# Supplementary Note: Sequential Variants of a Minibinder against CutA

The target was the divalent-cation tolerance protein CutA from an unclassified Candidatus Aminicenantes bacterium.

Target sequence: MTQSNRSPLKTSFSLVLTTVPDQATGESLAHLLLEKRAAACVTIIGGGESFFWWEGKVQKEKELVILIKTKKDNFNQLVELISRHHPYEVPEIIALPIEAGFQPYLEWIKNETSLLNE

Starting minibinder: GKRKKAVELSFTELNPEYILLVRAYYLSENEVEFRANIVLYDKDGNLGAFKEYEKIVKVKNKKELKKLFKEYVKEMKKRVKELKKEAKKR

Here is the predicted structure of the unmutated complex.
Amino acid sequence: MTQSNRSPLKTSFSLVLTTVPDQATGESLAHLLLEKRAAACVTIIGGGESFFWWEGKVQKEKELVILIKTKKDNFNQLVELISRHHPYEVPEIIALPIEAGFQPYLEWIKNETSLLNE
Amino acid sequence: GKRKKAVELSFTELNPEYILLVRAYYLSENEVEFRANIVLYDKDGNLGAFKEYEKIVKVKNKKELKKLFKEYVKEMKKRVKELKKEAKKR
């Protein structure tokens, strides 16, 4: 009744970002997340460089950016999986809500990330 | 956030046939968990197998940790070979 009328701006899906130090870590993580159905799609973008303060100095690190398309409800699962398999003590794991999307694609995300009882 | 490594030791092999990733994480002052991931690719580059392994060990010092880690890496290399043989039977 009310659910379809209440959300004009945002979907039930998220784009989750993390970064990894090398290709092997990124590919292993992608397969893990897909096998667990925690994500519908994992994209690895190379050529990244991160600049940040650490112990009073600006550090520069080469990294790969990992883009994860999934349901909002999967975020805690993603945090658990990524943090357990990440080489950093405090990895970057942040979620951005997907405001809108091509509806068949969003439905595909839902289908590929469902733990169906059927 | 902190960029300090959670891992004490790491071993990586990445090639078109597989990924073997083995890392050592301190759980406490004297306990270390070895975590291994194996990604096996088929001849077309698709996922043929994905396996996770872990083992907790107690260590007295870094020399013992390095020894145990090297042994575990050898064990995981054997596991990669076993998985490749299993894939060929299909």

All structures described here are computed models, and every statement about binding is a prediction derived from a modelled interface score, not a measurement.

## A6D, Y41D and F50Y

The first variant carried three replacements in the starting design, which served as the parent: A6D in an N-terminal loop, Y41D in strand 3 and F50Y in strand 4. Together they were predicted to be strongly deleterious, and the parent was kept. In the parent, A6 paired backbone to backbone with target P87 and lay against Y88 and E89. Y41 hydrogen-bonded to E27 and H31 on a target helix, and F50 packed against H31, L32 and E35 of the same helix. The variant could not be placed on the target with confidence, so its new contacts are unknown. One likely factor is charge, since the new acids at 6 and 41 would have faced the target acids E89 and E27.

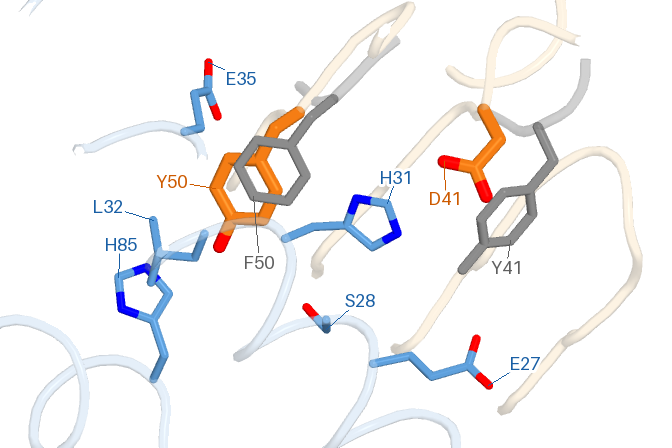
Close-up of F50Y and Y41D near target residues E27, H31, L32 and E35, with the old side chains in gray, the new ones in orange and the target's residues in blue. The close-ups each come from a single predicted structure, whose polar contacts are dashed; the text counts only contacts that most of the models share.

## A6G, R23N and F50V

This variant combined A6G in the loop, R23N in strand 2 and F50V in strand 4. It ranked far worse than the parent, which remained the starting design. R23 had formed a salt bridge with target D22, hydrogen-bonded to T25 and packed on P87, while F50 had covered H31, L32 and E35. The model gave no reliable placement for the variant, so the three effects cannot be separated. The loss is consistent with asparagine being uncharged and unable to replace the salt bridge to D22.

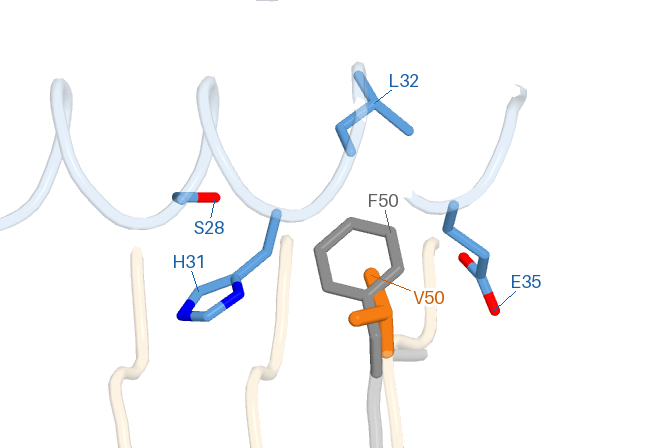
Close-up of F50V near target residues S28, H31, L32 and E35.

## K2F and Y25R

Here K2F, in the N-terminal loop, was paired with Y25R in strand 2. The pair was predicted to be neutral, and the parent did not change. K2 had packed on target W54; F2 did the same and also reached V90. At position 25, the arginine side chain kept the tyrosine's hydrogen bond to the backbone of H86. Elsewhere, K4 gained packing on E89, but E33 lost its salt bridge with R84, R35 its hydrogen bond to the R84 backbone, and E52 its salt bridge with K36. The added aromatic contact may have been offset by these polar losses.

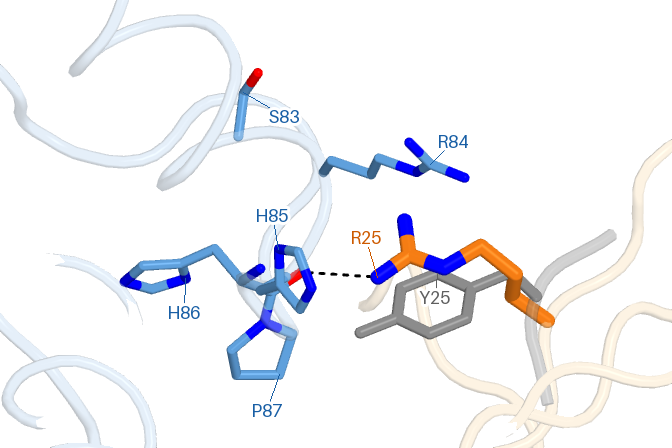
Close-up of Y25R near target residues R84, H85, H86 and P87.

## L14P and E52L

This variant joined L14P in strand 1 to E52L in strand 4. It is expected to reduce affinity by a large margin, and the parent stood. L14 had packed on target Q23. E52 had done more polar work, with a salt bridge to K36 and a hydrogen bond to H85, both on target helices. No trustworthy pose emerged for the variant. Leucine cannot pair with the charge of K36, which probably contributed, but the proline in strand 1 may have mattered as much.

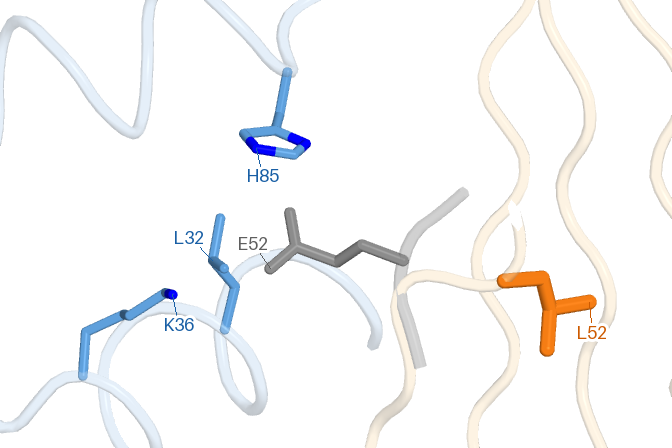
Close-up of E52L near target residues L32, K36 and H85, with the variant laid onto the earlier design's pose.

## K4R and K5W

Two neighbouring loop residues were replaced, K4R and K5W. The variant came out ahead in the prediction and became the new parent. R4 kept the backbone pairing with target E89 and the packing on W54, and added side-chain packing and a salt bridge with E89. K5 had made only slight contact with P87 and E89, whereas W5 packed on P21, P87 and Y88. The broad aromatic side chain probably suited this patch of proline and tyrosine better than lysine did. Because the two replacements arrived together, their shares of the gain are unknown.

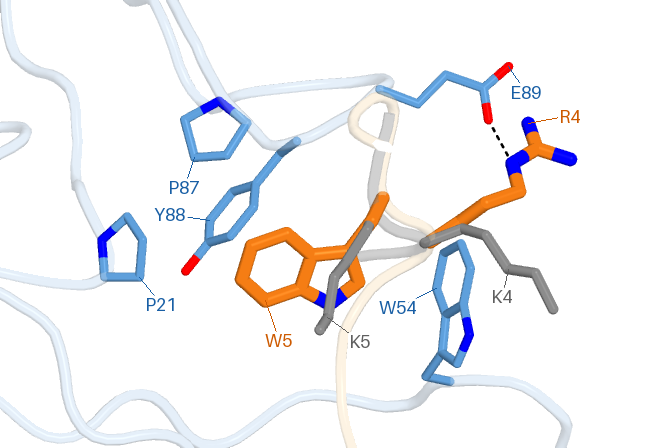
Close-up of K4R and K5W near target residues P21, W54, P87, Y88 and E89.

## L21I and E33D

The next variant held L21I in strand 2 and E33D in strand 3. It ranked about level with the parent, which was retained. L21 had only grazed A24, T25 and S28 on the target helix, while I21 packed on A24. In the other direction, E33 had formed a salt bridge with R84, and D33 made only light contact there. Aspartate carries the same charge on a shorter side chain, which may explain the lost salt bridge. The small gain and the small loss may have cancelled.

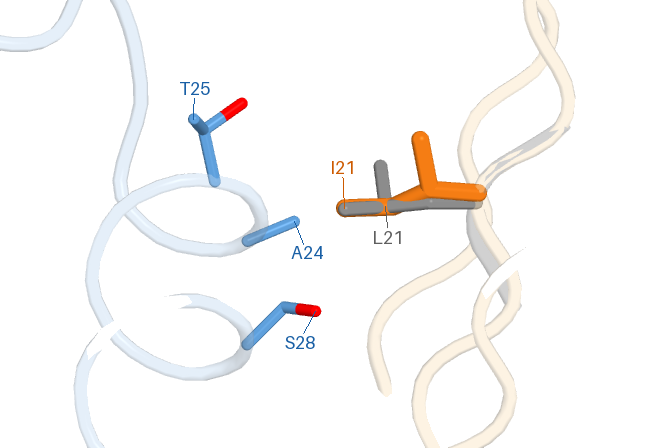
Close-up of L21I near target residues A24, T25 and S28.

## R3M and V39I

R3M, in the N-terminal loop, was tested with V39I in strand 3. The variant was predicted to be strongly deleterious, and the parent was unchanged. R3 had packed on target F52 and Y88 and formed a salt bridge with E63, a strand residue. M3 packed on W54 instead. I39 kept the valine's contacts with S28 and H31, while E52 lost its salt bridge with K36. Methionine has no charge to offer E63, a probable reason for the drop, although the pairing leaves some doubt.

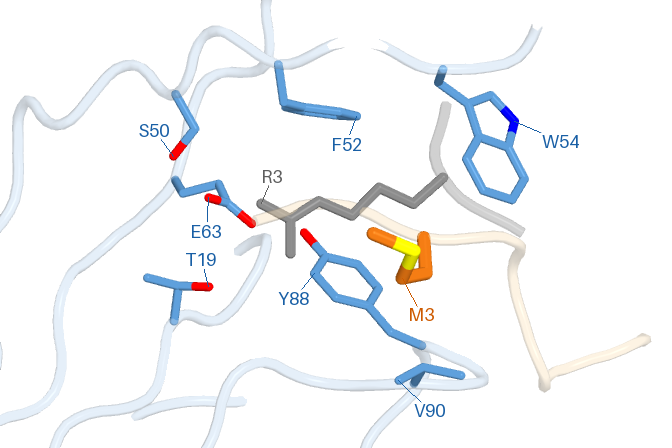
Close-up of R3M near target residues F52, W54, E63 and Y88.

## A6G, I19V and L21V

This variant brought together A6G in the loop and two strand 2 replacements, I19V and L21V. It ranked better than the parent and took its place. G6 kept the backbone pairing with target P87 but gave up the alanine's packing on E89. V19 held the same contacts as isoleucine, on A24 and E27, and V21 packed on A24, which leucine had scarcely touched. Elsewhere, R4 gained a salt bridge with E63 and packing on Y88, and T12 came to pack on A24. The compact valines may have allowed a closer fit around the small A24, but no single replacement can be credited.

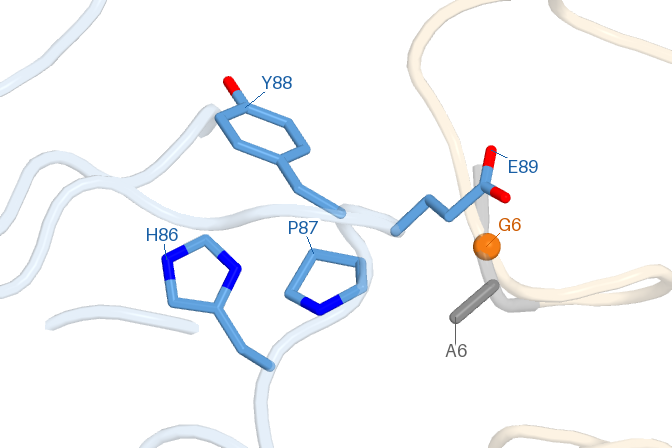
Close-up of A6G near target residues H86, P87, Y88 and E89.

## N37I and E54D

N37I in strand 3 was combined with E54D in strand 4. The variant is expected to enhance affinity, and it became the parent. N37 had hydrogen-bonded to target S28 and H85; I37 gave up those bonds and packed on S28, L32 and H85. D54 preserved the glutamate's salt bridge with R84. Two contacts disappeared elsewhere, L14 with A24 and L47 with E35. The gain plausibly reflects the nonpolar isoleucine meeting the nonpolar L32, though E54D was not tested separately.

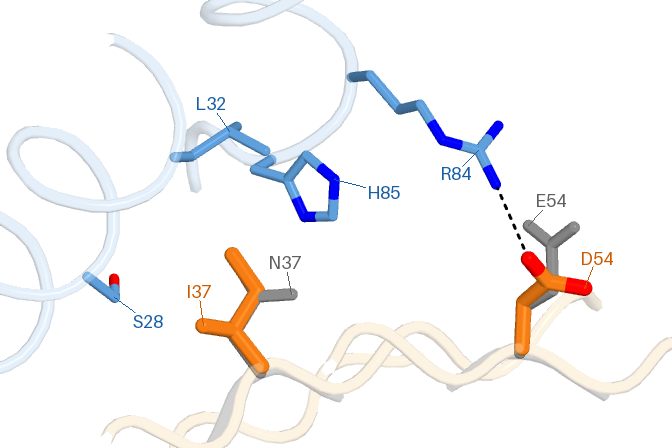
Close-up of N37I and E54D near target residues S28, L32, R84 and H85.

## R23F and I37N

This variant placed R23F in strand 2 and returned position 37 to asparagine through I37N. It came out behind in the prediction, and the parent was kept. F23 packed on target H85 and P87 but lost the arginine's hydrogen bond to T25. N37 recovered its hydrogen bonds to S28 and H85 and lost its contact with L32. L14 and L47 regained packing on A24 and E35, while Y25 and E52 each lost a hydrogen bond to H85. Losing the nonpolar contact with L32 is a likely part of the cause, in line with the preceding N37I result.

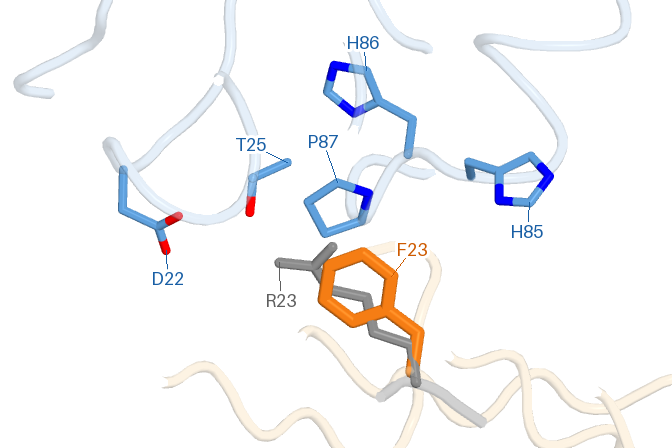
Close-up of R23F near target residues T25, H85, H86 and P87.

## R3A, R23K and V39M

Three positions changed here: R3A in the loop, R23K in strand 2 and V39M in strand 3. The variant ranked far worse, leaving the parent in place. R3 had packed on target F52, E61 and Y88 and formed a salt bridge with E63. R23 had hydrogen-bonded to T25 and packed on P87, and V39 had packed on H31. The complex could not be modelled with confidence. Alanine is too small and uncharged to stand in for R3, which probably hurt, but the other two replacements cannot be excused.

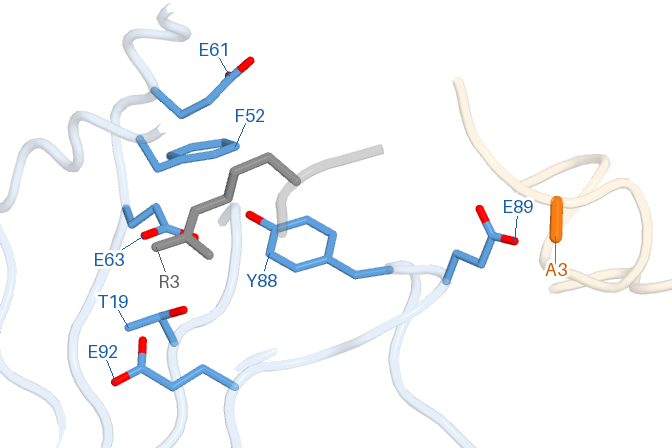
Close-up of R3A near target residues F52, E61, E63 and Y88, with the variant laid onto the earlier design's pose.

## R35Q, Y41F and E52Y

This variant replaced two strand 3 residues, R35Q and Y41F, and one in strand 4, E52Y. A large loss was predicted, and the parent was retained. The R35 side chain had hydrogen-bonded to the backbone of target R84 and packed on that residue, despite the like charges. Y41 had bonded to E27 and H31, and E52 had combined a salt bridge to K36 with a hydrogen bond to H85 and packing on L32. No dependable pose was obtained. The loss of negative charge opposite K36 is a plausible contributor, since tyrosine cannot supply it.

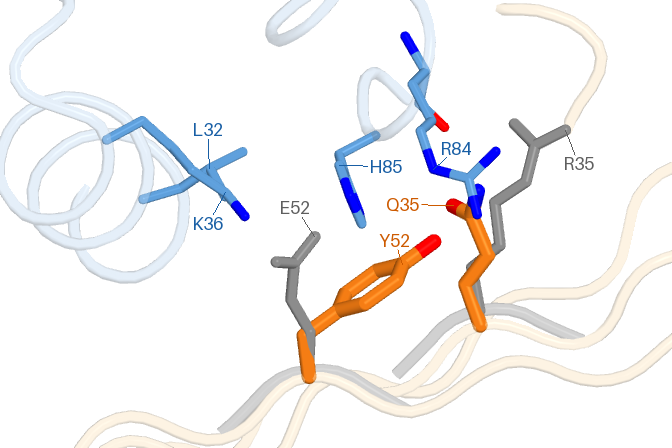
Close-up of E52Y and R35Q near target residues L32, K36, R84 and H85, with the variant laid onto the earlier design's pose.

## R3K, R23S and V39I

R3K, R23S and V39I were introduced together, in the loop, strand 2 and strand 3. The result was again far behind the parent, which stayed as it was. K3 preserved the positive charge facing target E63, so lost charge at that position does not account for the outcome. S23 replaced an arginine that had bonded to T25 and packed on P87. The modelling gave no confident arrangement to inspect. Serine is probably too short to cover P87 as arginine did, but the fault cannot be assigned to one position.

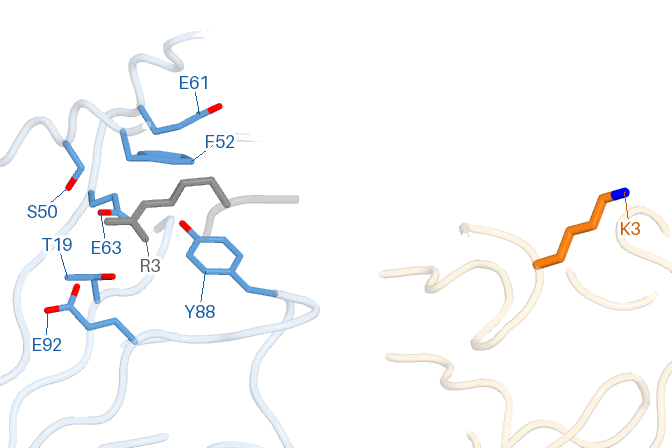
Close-up of R3K near target residues F52, E61, E63 and Y88, with the variant laid onto the earlier design's pose.

## R4D and F50M

The loop replacement R4D was paired with F50M in strand 4. The variant was predicted to be deleterious, and the parent remained. D4 still packed on target W54 and kept the backbone pairing with E89, but its negative charge now lay close to that glutamate. M50 retained all the phenylalanine's contacts, with H31, L32 and E35. R23 gained a hydrogen bond to the backbone of H85, and I37 lost its packing on L32. Repulsion between D4 and E89 is the likeliest explanation the contacts offer.

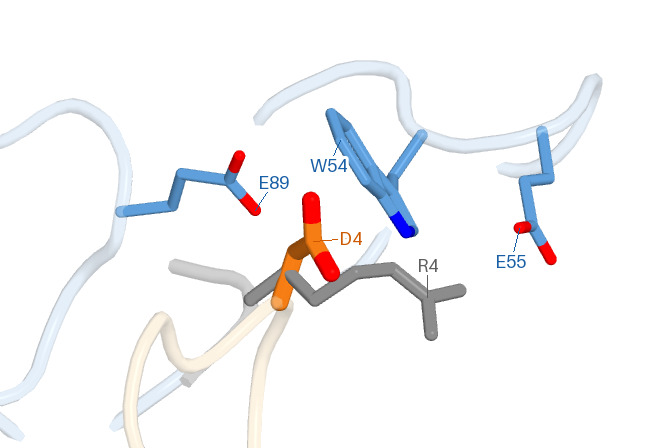
Close-up of R4D near target residues W54 and E89.

## K2Y, R35M and I37Q

This variant combined K2Y in the loop with R35M and I37Q in strand 3. It ranked far worse than the parent, which was kept. K2 had packed on target W54 and V90, but Y2 found no stable partner. M35 packed on R84 and H85 without the arginine's hydrogen bond to the R84 backbone. Q37 bonded to S28 and H85 but lost L32. L14 gained packing on A24, while Y25 lost a bond to the H85 backbone, E52 its packing on L32, and D54 its salt bridge with R84. The combined loss of polar contacts around R84 and H85 probably weighed heavily.

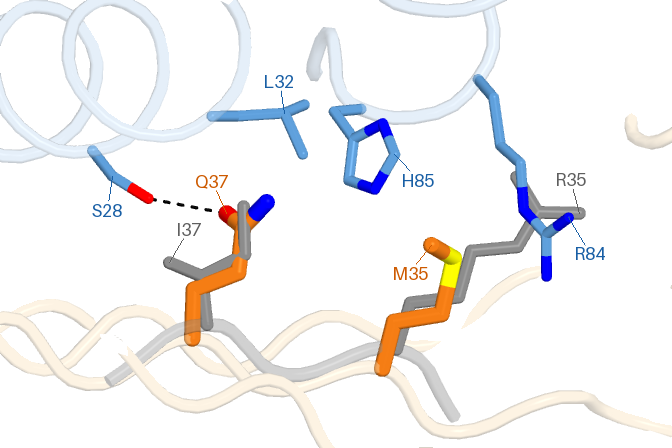
Close-up of I37Q and R35M near target residues S28, L32, R84 and H85.

## R3W and I37Q

R3W in the loop was joined with I37Q in strand 3. The pair is expected to reduce affinity severely, and the parent did not change. W3 packed on target W54 and V90, and its backbone hydrogen-bonded to W54. It gave up the arginine's packing on F52, E61 and Y88 and the salt bridge with E63. Q37 again bonded to S28 and H85 without touching L32, and L14 gained packing on A24. Tryptophan's added aromatic contact probably did not make up for the missing charge opposite E63.

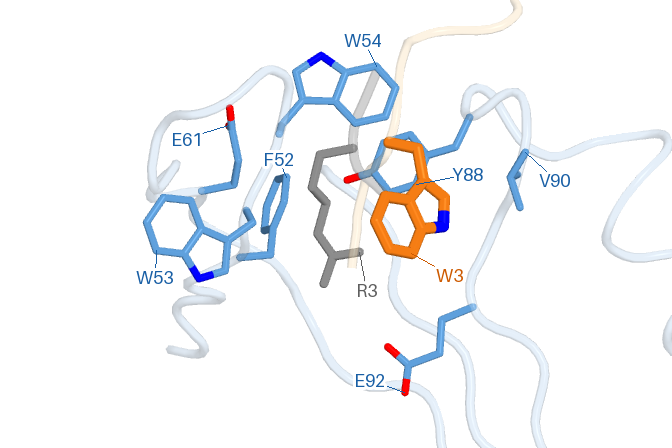
Close-up of R3W near target residues F52, W54, E61, Y88 and V90.

## R4D, I37M and E52D

The last variant carried R4D in the loop, I37M in strand 3 and E52D in strand 4. It fell far behind in the prediction, so the parent stood. D4 moved onto target P87 and Y88, losing both W54 and the backbone pairing with E89. M37 kept the isoleucine's contacts with S28, L32 and H85. D52 made only light contact with L32 and H85, and its salt bridge with K36 was gone. L14 and V39 gained packing on A24 and S28. Aspartate's shorter side chain may have failed to reach K36, although R4D could also have contributed.

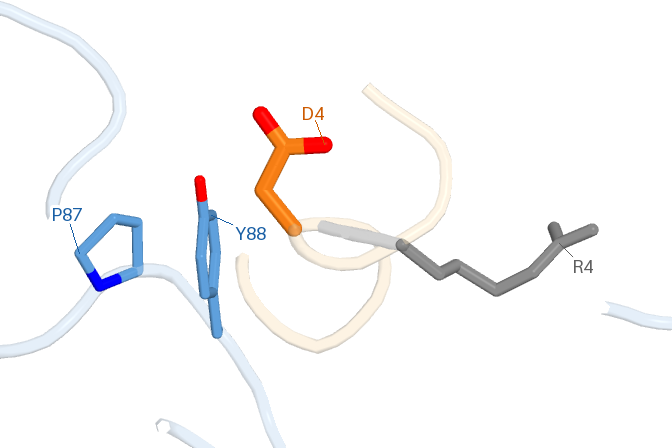
Close-up of R4D near target residues P87 and Y88, with the old binder laid onto the new pose.

## Final design

The best-ranked design was the parent that emerged from N37I and E54D. It carried K4R, K5W, A6G, I19V, L21V, N37I and E54D, and was predicted to bind far better than the starting design.

Final design: GKRRWGVELSFTELNPEYVLVVRAYYLSENEVEFRAIIVLYDKDGNLGAFKEYDKIVKVKNKKELKKLFKEYVKEMKKRVKELKKEAKKR

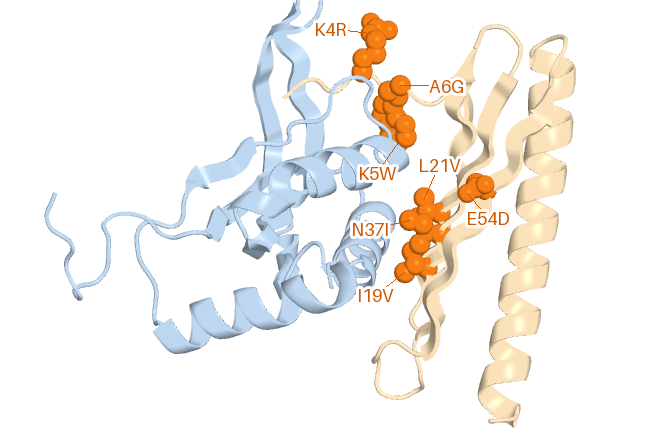
The whole final complex, with the target in pale blue, the binder in pale orange and the side chains that differ from the start as orange spheres.

## What this target wants from a binder

The predictions favor a basic N-terminal loop against the target's acidic and aromatic surface. Arginine at binder position 3 paired with E63 and packed on F52 and Y88; methionine, alanine, lysine and tryptophan all appeared in much worse variants, always with companions. Position 4 also favors a basic residue, since aspartate near E89 featured in two losing variants. Tryptophan at 5 suits P21, P87 and Y88, and position 6 appears to accept glycine while keeping its backbone pairing with P87.

In strand 2, compact valines at 19 and 21 suit the surface around A24. Arginine at 23 is the safest choice, as asparagine, phenylalanine, lysine and serine all came in losing combinations.

Position 37 favors a nonpolar side chain against L32. Asparagine and glutamine both lost that contact in worse-ranked variants; methionine kept it, but its variant also lost, so it remains unresolved. Tyrosine at 41 and phenylalanine at 50 serve the H31 region, and no substitute tried at either position appeared in a better variant.

Acids belong opposite the target's basic residues. Glutamate at 52 reached K36, and leucine, tyrosine and aspartate there all came with large predicted losses. Aspartate at 54 kept the salt bridge with R84. Arginine at 35 is worth keeping despite its like charge near R84, because both variants that replaced it ranked far worse.

The main things to avoid are acids near E89, loss of charge opposite E63 or K36, and polar side chains facing L32. Most replacements were tested in combination, so these remain preferences of the model, not isolated effects.